# Mutating a helical minibinder against a four helix bundle protein

The target is a four helix bundle protein from the Bacteroidota/Chlorobiota group, and the sequence here may be one domain of it. The site is a mostly helical surface, with exposed hydrophobic side chains bordered by lysines and arginines.

Target sequence: MKENDLLTRTFTFGVNCLKFLRSLPNDPESKLIRFQLGKSATSIGANYEESQAGSSKADFKNKVKIALREARESNFWLRILEKLEGYDSEEFKALLNESAELKNILAAIVNNTKL

Starting binder: SDPVADAIEKTLVKGADKLIKKAEGEMKKLIKEFKSAMKDFIEEAKKDPENQRLAGSMVAAGIAYASRIAQ

Folding the sequences together gives this model.
Amino acid sequence: MKENDLLTRTFTFGVNCLKFLRSLPNDPESKLIRFQLGKSATSIGANYEESQAGSSKADFKNKVKIALREARESNFWLRILEKLEGYDSEEFKALLNESAELKNILAAIVNNTKL
Amino acid sequence: SDPVADAIEKTLVKGADKLIKKAEGEMKKLIKEFKSAMKDFIEEAKKDPENQRLAGSMVAAGIAYASRIAQ
């Protein structure tokens, strides 16, 4: 149940980011952020899901480390958007907060996974 | 026309629609939203090989991932 909750939560985050990114303008800087954040946000859950199918504790930890890296990158791009004007809606703030929470959760899993 | 974008969209629609038929409740809604948002990504990526590779990867991973959590 808890692992399915994080699977659903990471999928939901990816989808919500994709939905938000539809509203970005089409200038080159916004297009770069759209594709980079879109990829990193959806990669969190993809890598976490792969860790659930892993064959060893080491493989699990490595896949969660990759998901953590993607969560850190997603948080980075959202913080970049925060510094740009016009990105202060409640929807945006919720995504920024969720990216930081996912980063912390995944970091805790990595730190608690002793080889 | 953009045959790479068409192929990516066909993969997305076929995979998502199969999962939508099986899914219930909030997961069904999430898969529908993923499908809709990824169509826009595919359109935006047209004629850009790097962004098309990203979009294709996202579709494949998202469909595989959604398939697992919809079960």

The 71-residue binder meets this surface with helices 2 and 3. All structures are predictions, and the changes in binding are a computational model's judgement of them, with nothing measured. Each trial is compared with the parent sequence, meaning the best design so far. Mutations are always in the binder.

## The inner face of helix 2 and its neighbours

Trial 1, F34→Y + A37→Q + N51→M, is computed to be strongly unfavorable. In the parent sequence, F34 lies against target F11, V15 and L18, A37 against target L18, and N51 against target F35. The variant cannot be placed reliably. Burying new polar groups near target L18 may be costly, though no mutation is tested alone.

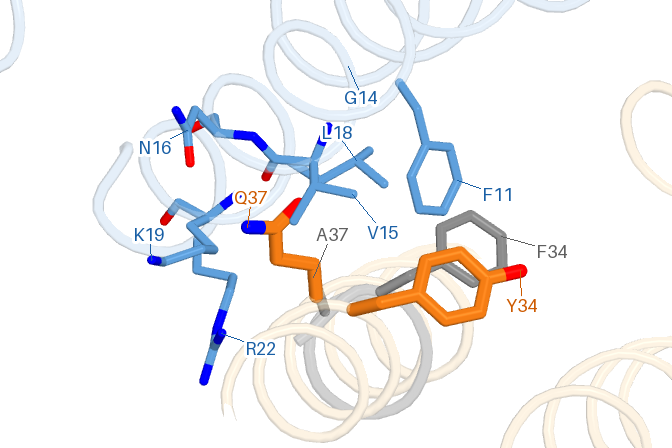
F34→Y and A37→Q overlaid on the parent pose near target F11, V15 and L18, with old side chains gray, new ones orange and target residues blue. Here and below, any dashes link polar atoms that lie close in one sampled model; only those that persist from model to model count as bonds in the text.

With L30→F + R68→H in trial 2, the modelled interface deteriorates sharply. L30 normally rests on target F11 and T12, while R68 forms a salt bridge with target E49. Crowding by the ring and loss of the charge pair are plausible causes, but there is no dependable pose to check.

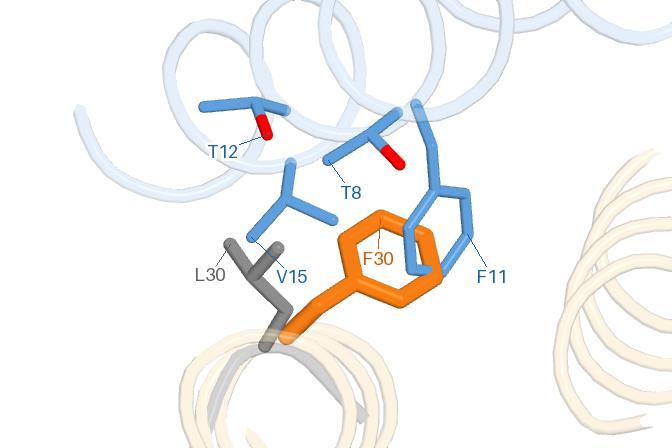
L30→F overlaid on the parent pose beside target F11 and T12.

Trial 3 makes L30→K + A37→V, and the modelled interface improves. V37 reaches target K19 and R22 as well as L18, suggesting that it fills space alanine leaves open. K30 keeps contact with target F11, trades target T12 for V15 and hydrogen bonds to target N16, though it sits near the like charge of target K19.

Elsewhere, binder D48 gains a salt bridge with target K31 and binder S57 meets target K39, while F34 loses target F11 and F41 loses target G38. Neither mutation can take sole credit, and both are carried forward.

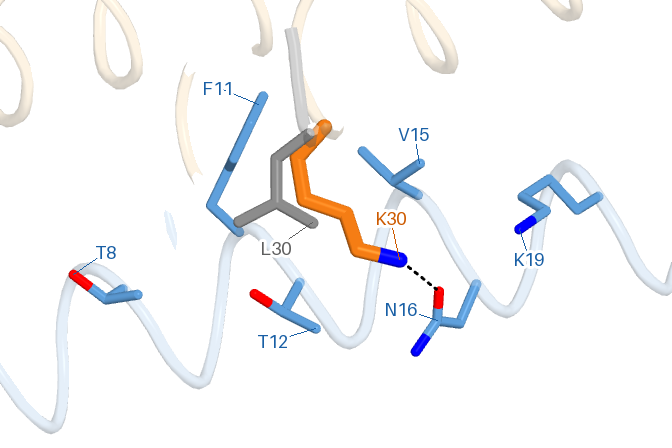
L30→K among target F11, V15, N16 and K19.

## The two ends of the interface

In trial 4, E44→R + G62→R is computed to be highly unfavorable. Binder E44 pairs with target R34 and touches target K31 and F35, so an arginine there would face positive charges. G62 only grazes target F11, and arginine would bring a charge toward that ring. Both explanations are inferences, since the variant's placement is uncertain.

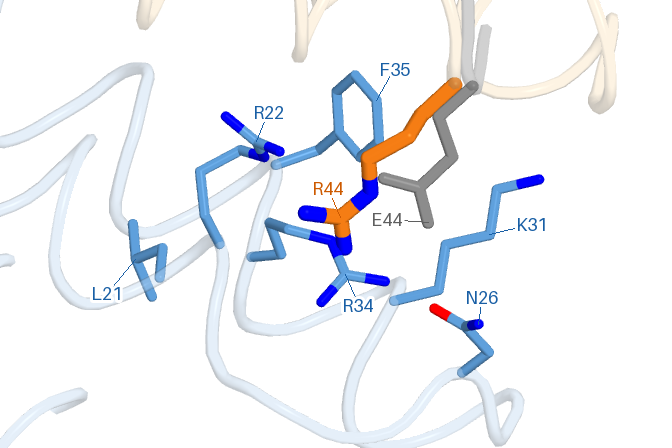
E44→R overlaid on the parent pose near target K31, R34 and F35.

V37→I + I69→L, in trial 5, makes the modelled interface deteriorate severely. V37 sits against target L18, K19 and R22, and I69 against target L7 and F11. No reliable pose emerges, and the old contacts do not explain why such conservative changes cost so much.

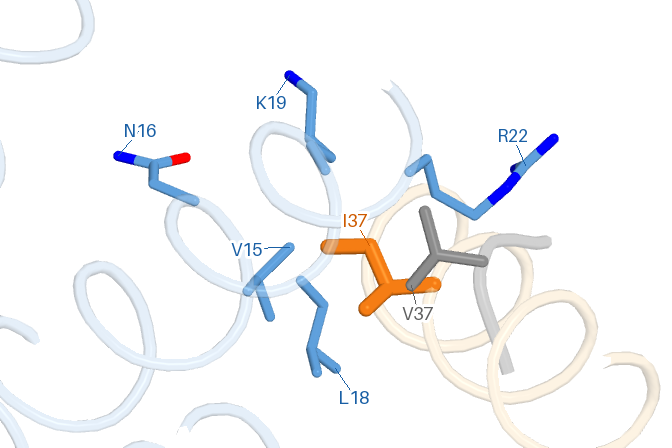
V37→I overlaid on the parent pose beside target L18, K19 and R22.

Trial 6 combines K30→L + K47→G + A70→L and is computed to be favorable. L30 covers target F11, T12 and V15, giving up the hydrogen bond to target N16 but removing a positive charge near target K19. Binder D48 also loses its salt bridge with target K31.

A better hydrophobic match at position 30 is a reasonable reading. However, loop position 47 and helix position 70, which make no lasting target contact before or after, could act through the binder's own fold. All three mutations join the parent sequence.

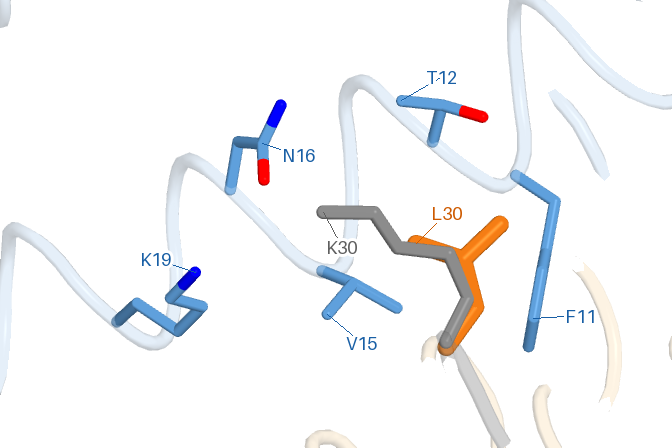
K30→L near target F11, T12, V15 and K19.

For V37→A + E44→V in trial 7, the computed result is essentially neutral. A37 still touches target L18 and R22, and V44 lies against target K31, R34 and F35 without the salt bridge. Neither V37 nor that charge pair appears indispensable, although opposing effects could cancel. The parent sequence stays.

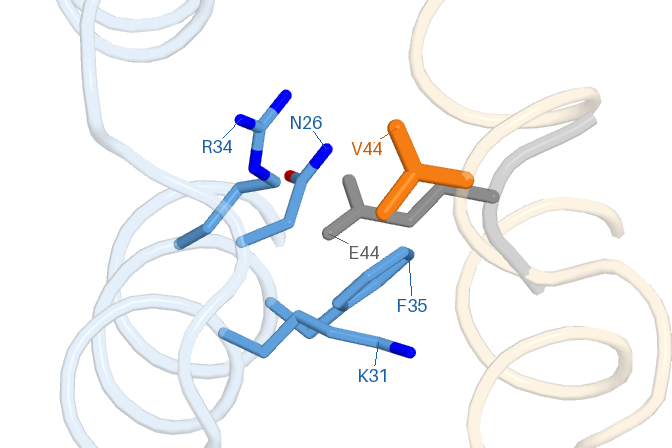
E44→V beside target K31, R34 and F35.

## Around target R22 and F35

Trial 8, S36→T, leaves the modelled interface about the same and is not kept. Either side chain merely brushes target R22, so the added methyl group seems to have little to engage.

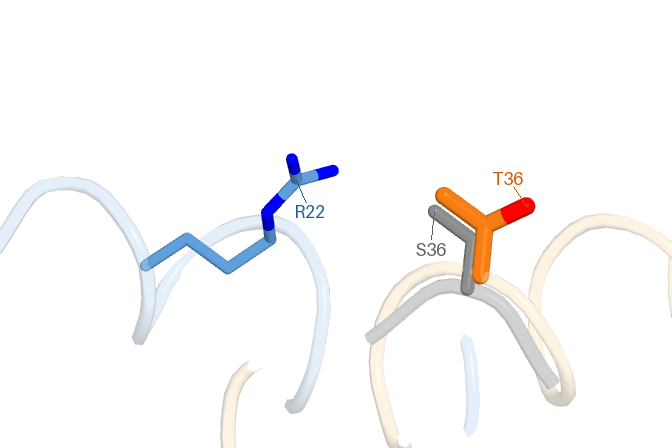
S36→T next to target R22.

A55→Q alone is computed to be very unfavorable in trial 9. The alanine, on helix 3, has only marginal contact with target F35, and the variant has no trustworthy placement. There may be too little room for a longer, polar side chain, either against the target or within the binder.

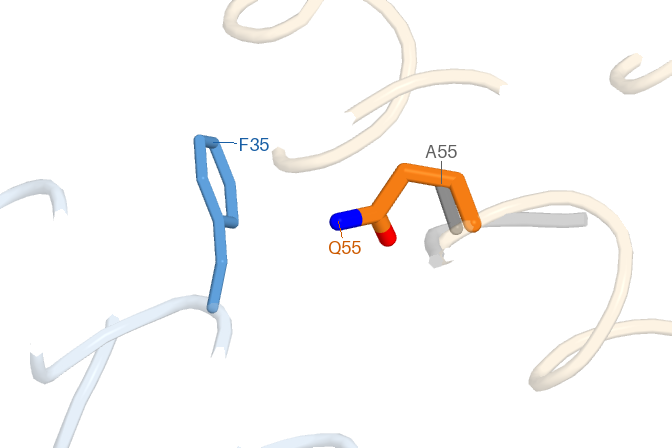
A55→Q next to target F35.

Trial 10 introduces F34→I + S36→W, and the modelled interface deteriorates greatly. F34 covers target V15 and L18, while S36 lies at the edge by target R22. A branched isoleucine may fill the ring's space poorly, or tryptophan may crowd the edge. Without a reliable pose or separate mutations, the cause stays open.

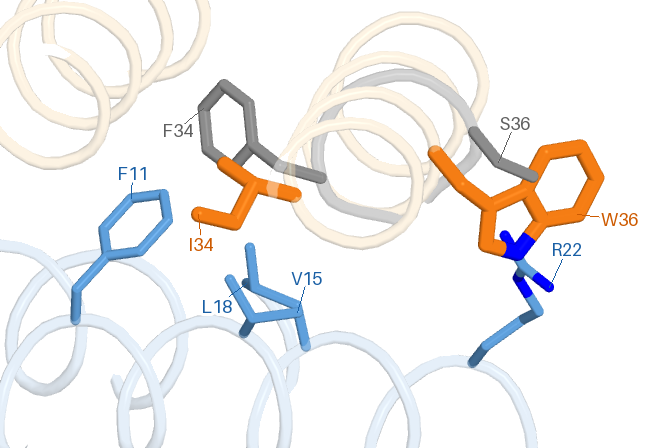
F34→I and S36→W overlaid on the parent pose near target V15, L18 and R22.

## Helix 3 and the middle of the site

With Y65→T in trial 11, the modelled interface improves. Tyrosine lies across target F11, G45, A46 and E49. Threonine keeps the contacts with target F11 and G45 and hydrogen bonds to the backbone of target A46. Binder A61 now meets target T42, and binder R68 meets target L7.

Glycine and alanine leave the target's backbone accessible here, so a short hydroxyl-bearing side chain plausibly lets helix 3 settle closer. The gain belongs to this single mutation, which is carried forward.

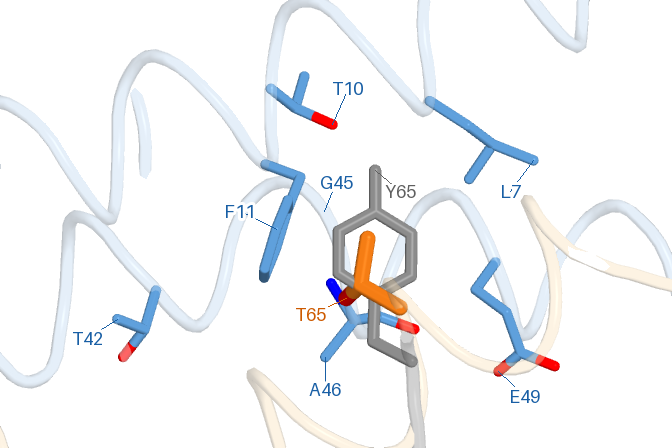
Y65→T among target F11, G45, A46 and E49.

Trial 12, E33→D + L54→F + A61→S, produces no clear computed change. D33 preserves the salt bridge with target K19, and S61 still touches target T42. F54 adds target Q36 to leucine's contacts with target F35 and K39. The wider contact brings no net benefit in this combination, and the parent sequence is retained.

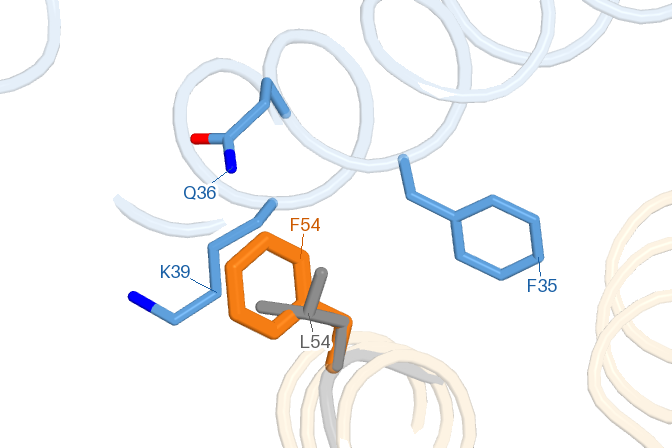
L54→F beside target F35, Q36 and K39.

F41→L + A61→S is computed to be roughly neutral in trial 13 and is not adopted. L41 holds on to target R34 and F35 but no longer reaches target L18 or L21, while S61 stays on target T42. Binder M58 gains target F35, as D40 loses its packing with target R22 and S57 with target K39. The interface seems able to adjust to a smaller hydrophobic residue at position 41.

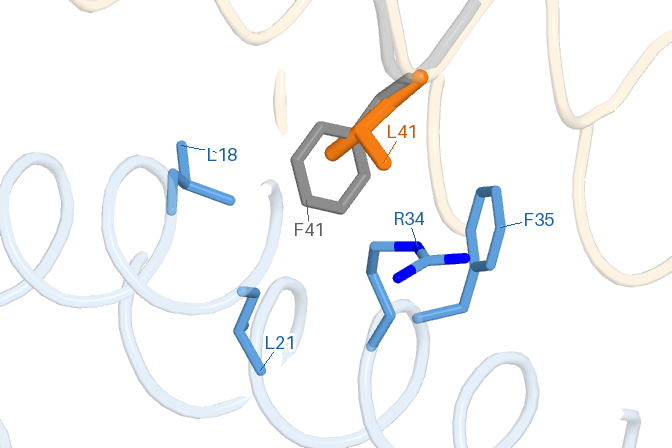
F41→L among target L18, L21, R34 and F35.

In trial 14, A45→V + M58→E + A61→F causes a large deterioration of the modelled interface. A45 sits on target F35, M58 on target G38 and K39, and A61 on target T42. Enlarging both alanines could push the helices away, and glutamate could be partly buried despite the nearby lysine. The variant's position is too uncertain to tell.

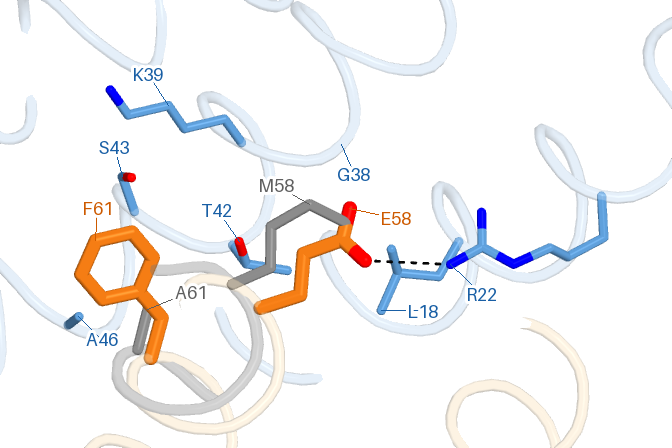
M58→E and A61→F overlaid on the parent pose near target G38, K39 and T42.

## The basic rim and the target's aromatic rings

Trial 15 tests E44→D, and the modelled interface holds about level. D44 keeps target F35 and the salt bridge with target R34, adding a salt bridge and a backbone hydrogen bond with target K31. Exposed polar interactions compete with water, which may explain the lack of gain. E44 stays.

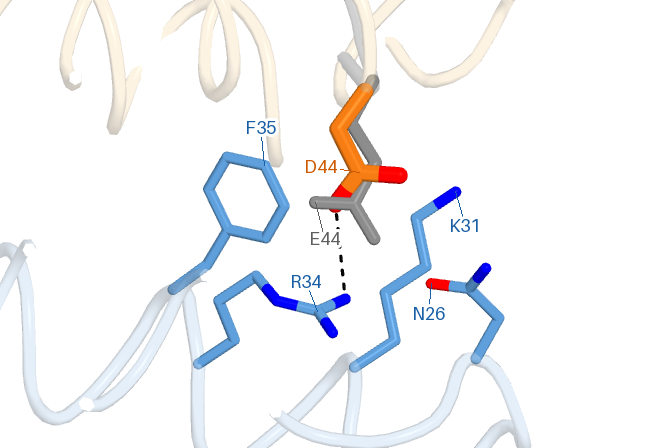
E44→D near target K31, R34 and F35.

G62→I, in trial 16, is computed to make little difference and is not retained. Where glycine hardly reaches the surface, isoleucine contacts target F11 and T42. Binder M58 gains target F35, but binder I31 loses target F11 and R68 loses target L7. Hydrophobic bulk apparently fits here, at the price of other contacts.

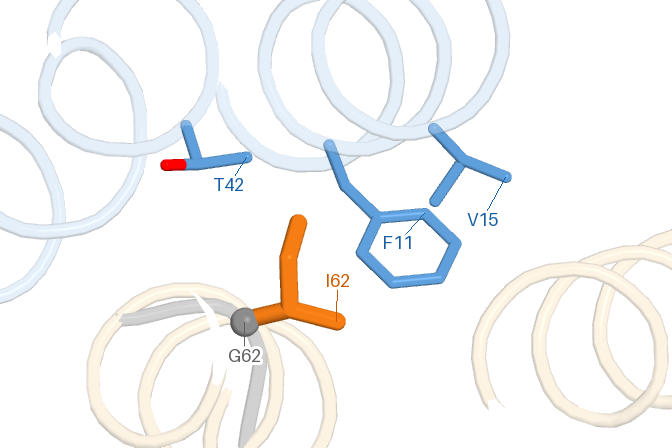
G62→I beside target F11, V15 and T42.

With E44→D + D48→I in trial 17, the modelled interface is much as before. D44 again pairs with target K31 and R34, while loop residue 48 only skims target K31 in either form. Its charge seems to matter little in this setting, and neither mutation is kept.

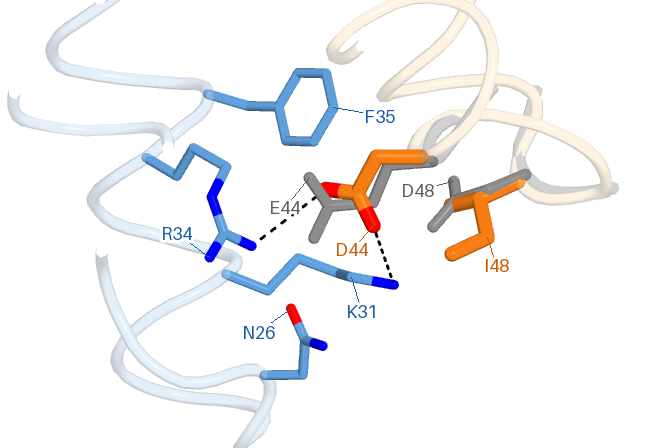
E44→D and D48→I near target K31, R34 and F35.

Trial 18, D40→E + N51→L, is computed to be about even with the parent sequence, which stays in place. E40 maintains the salt bridge with target R22, and L51 touches target K31 as well as F35. This rim appears to accept some variation in length and polarity.

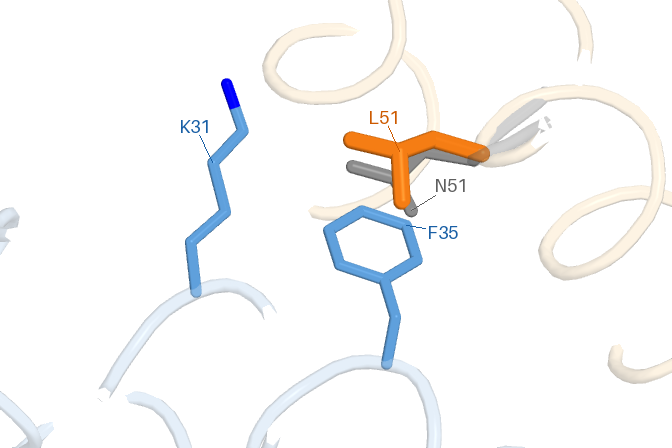
N51→L beside target K31 and F35.

## The interface as a whole

The best design comes from trial 11 and is computed to be far more favorable than the start. It carries A37→V + K47→G + Y65→T + A70→L, with position 30 back at leucine.

Best sequence: SDPVADAIEKTLVKGADKLIKKAEGEMKKLIKEFKSVMKDFIEEAKGDPENQRLAGSMVAAGIATASRILQ

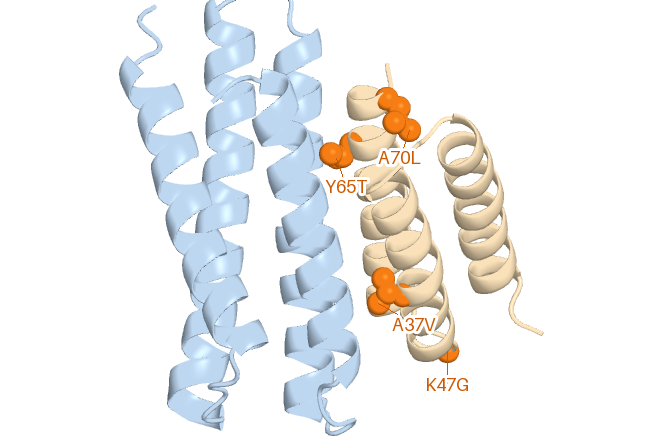
The whole final complex, with the target pale blue, the binder pale orange and side chains that differ from the start as orange spheres.

The predictions favor a hydrophobic binder face: M27, L30, I31, A66 and I69 around target F11, and F34, V37, M38 and F41 around target L18, with L54 and M58 against target K39. Position 41 also accepts leucine in the combination tried. The clearest single gain comes from threonine in place of tyrosine at 65, within reach of the target's backbone.

At the rim, acidic binder residues 33, 40 and 44 pair with target K19, R22 and R34, respectively. Either aspartate or glutamate appears acceptable, and extra rim contacts bring no clear predicted gain.

The predictions argue against glutamine in place of A55. More tentatively, because these mutations come in combinations, they disfavor arginine at 44 or 62, a ring at 30 or 61, glutamine or isoleucine at 37, and the tested replacements of F34, M58 and I69.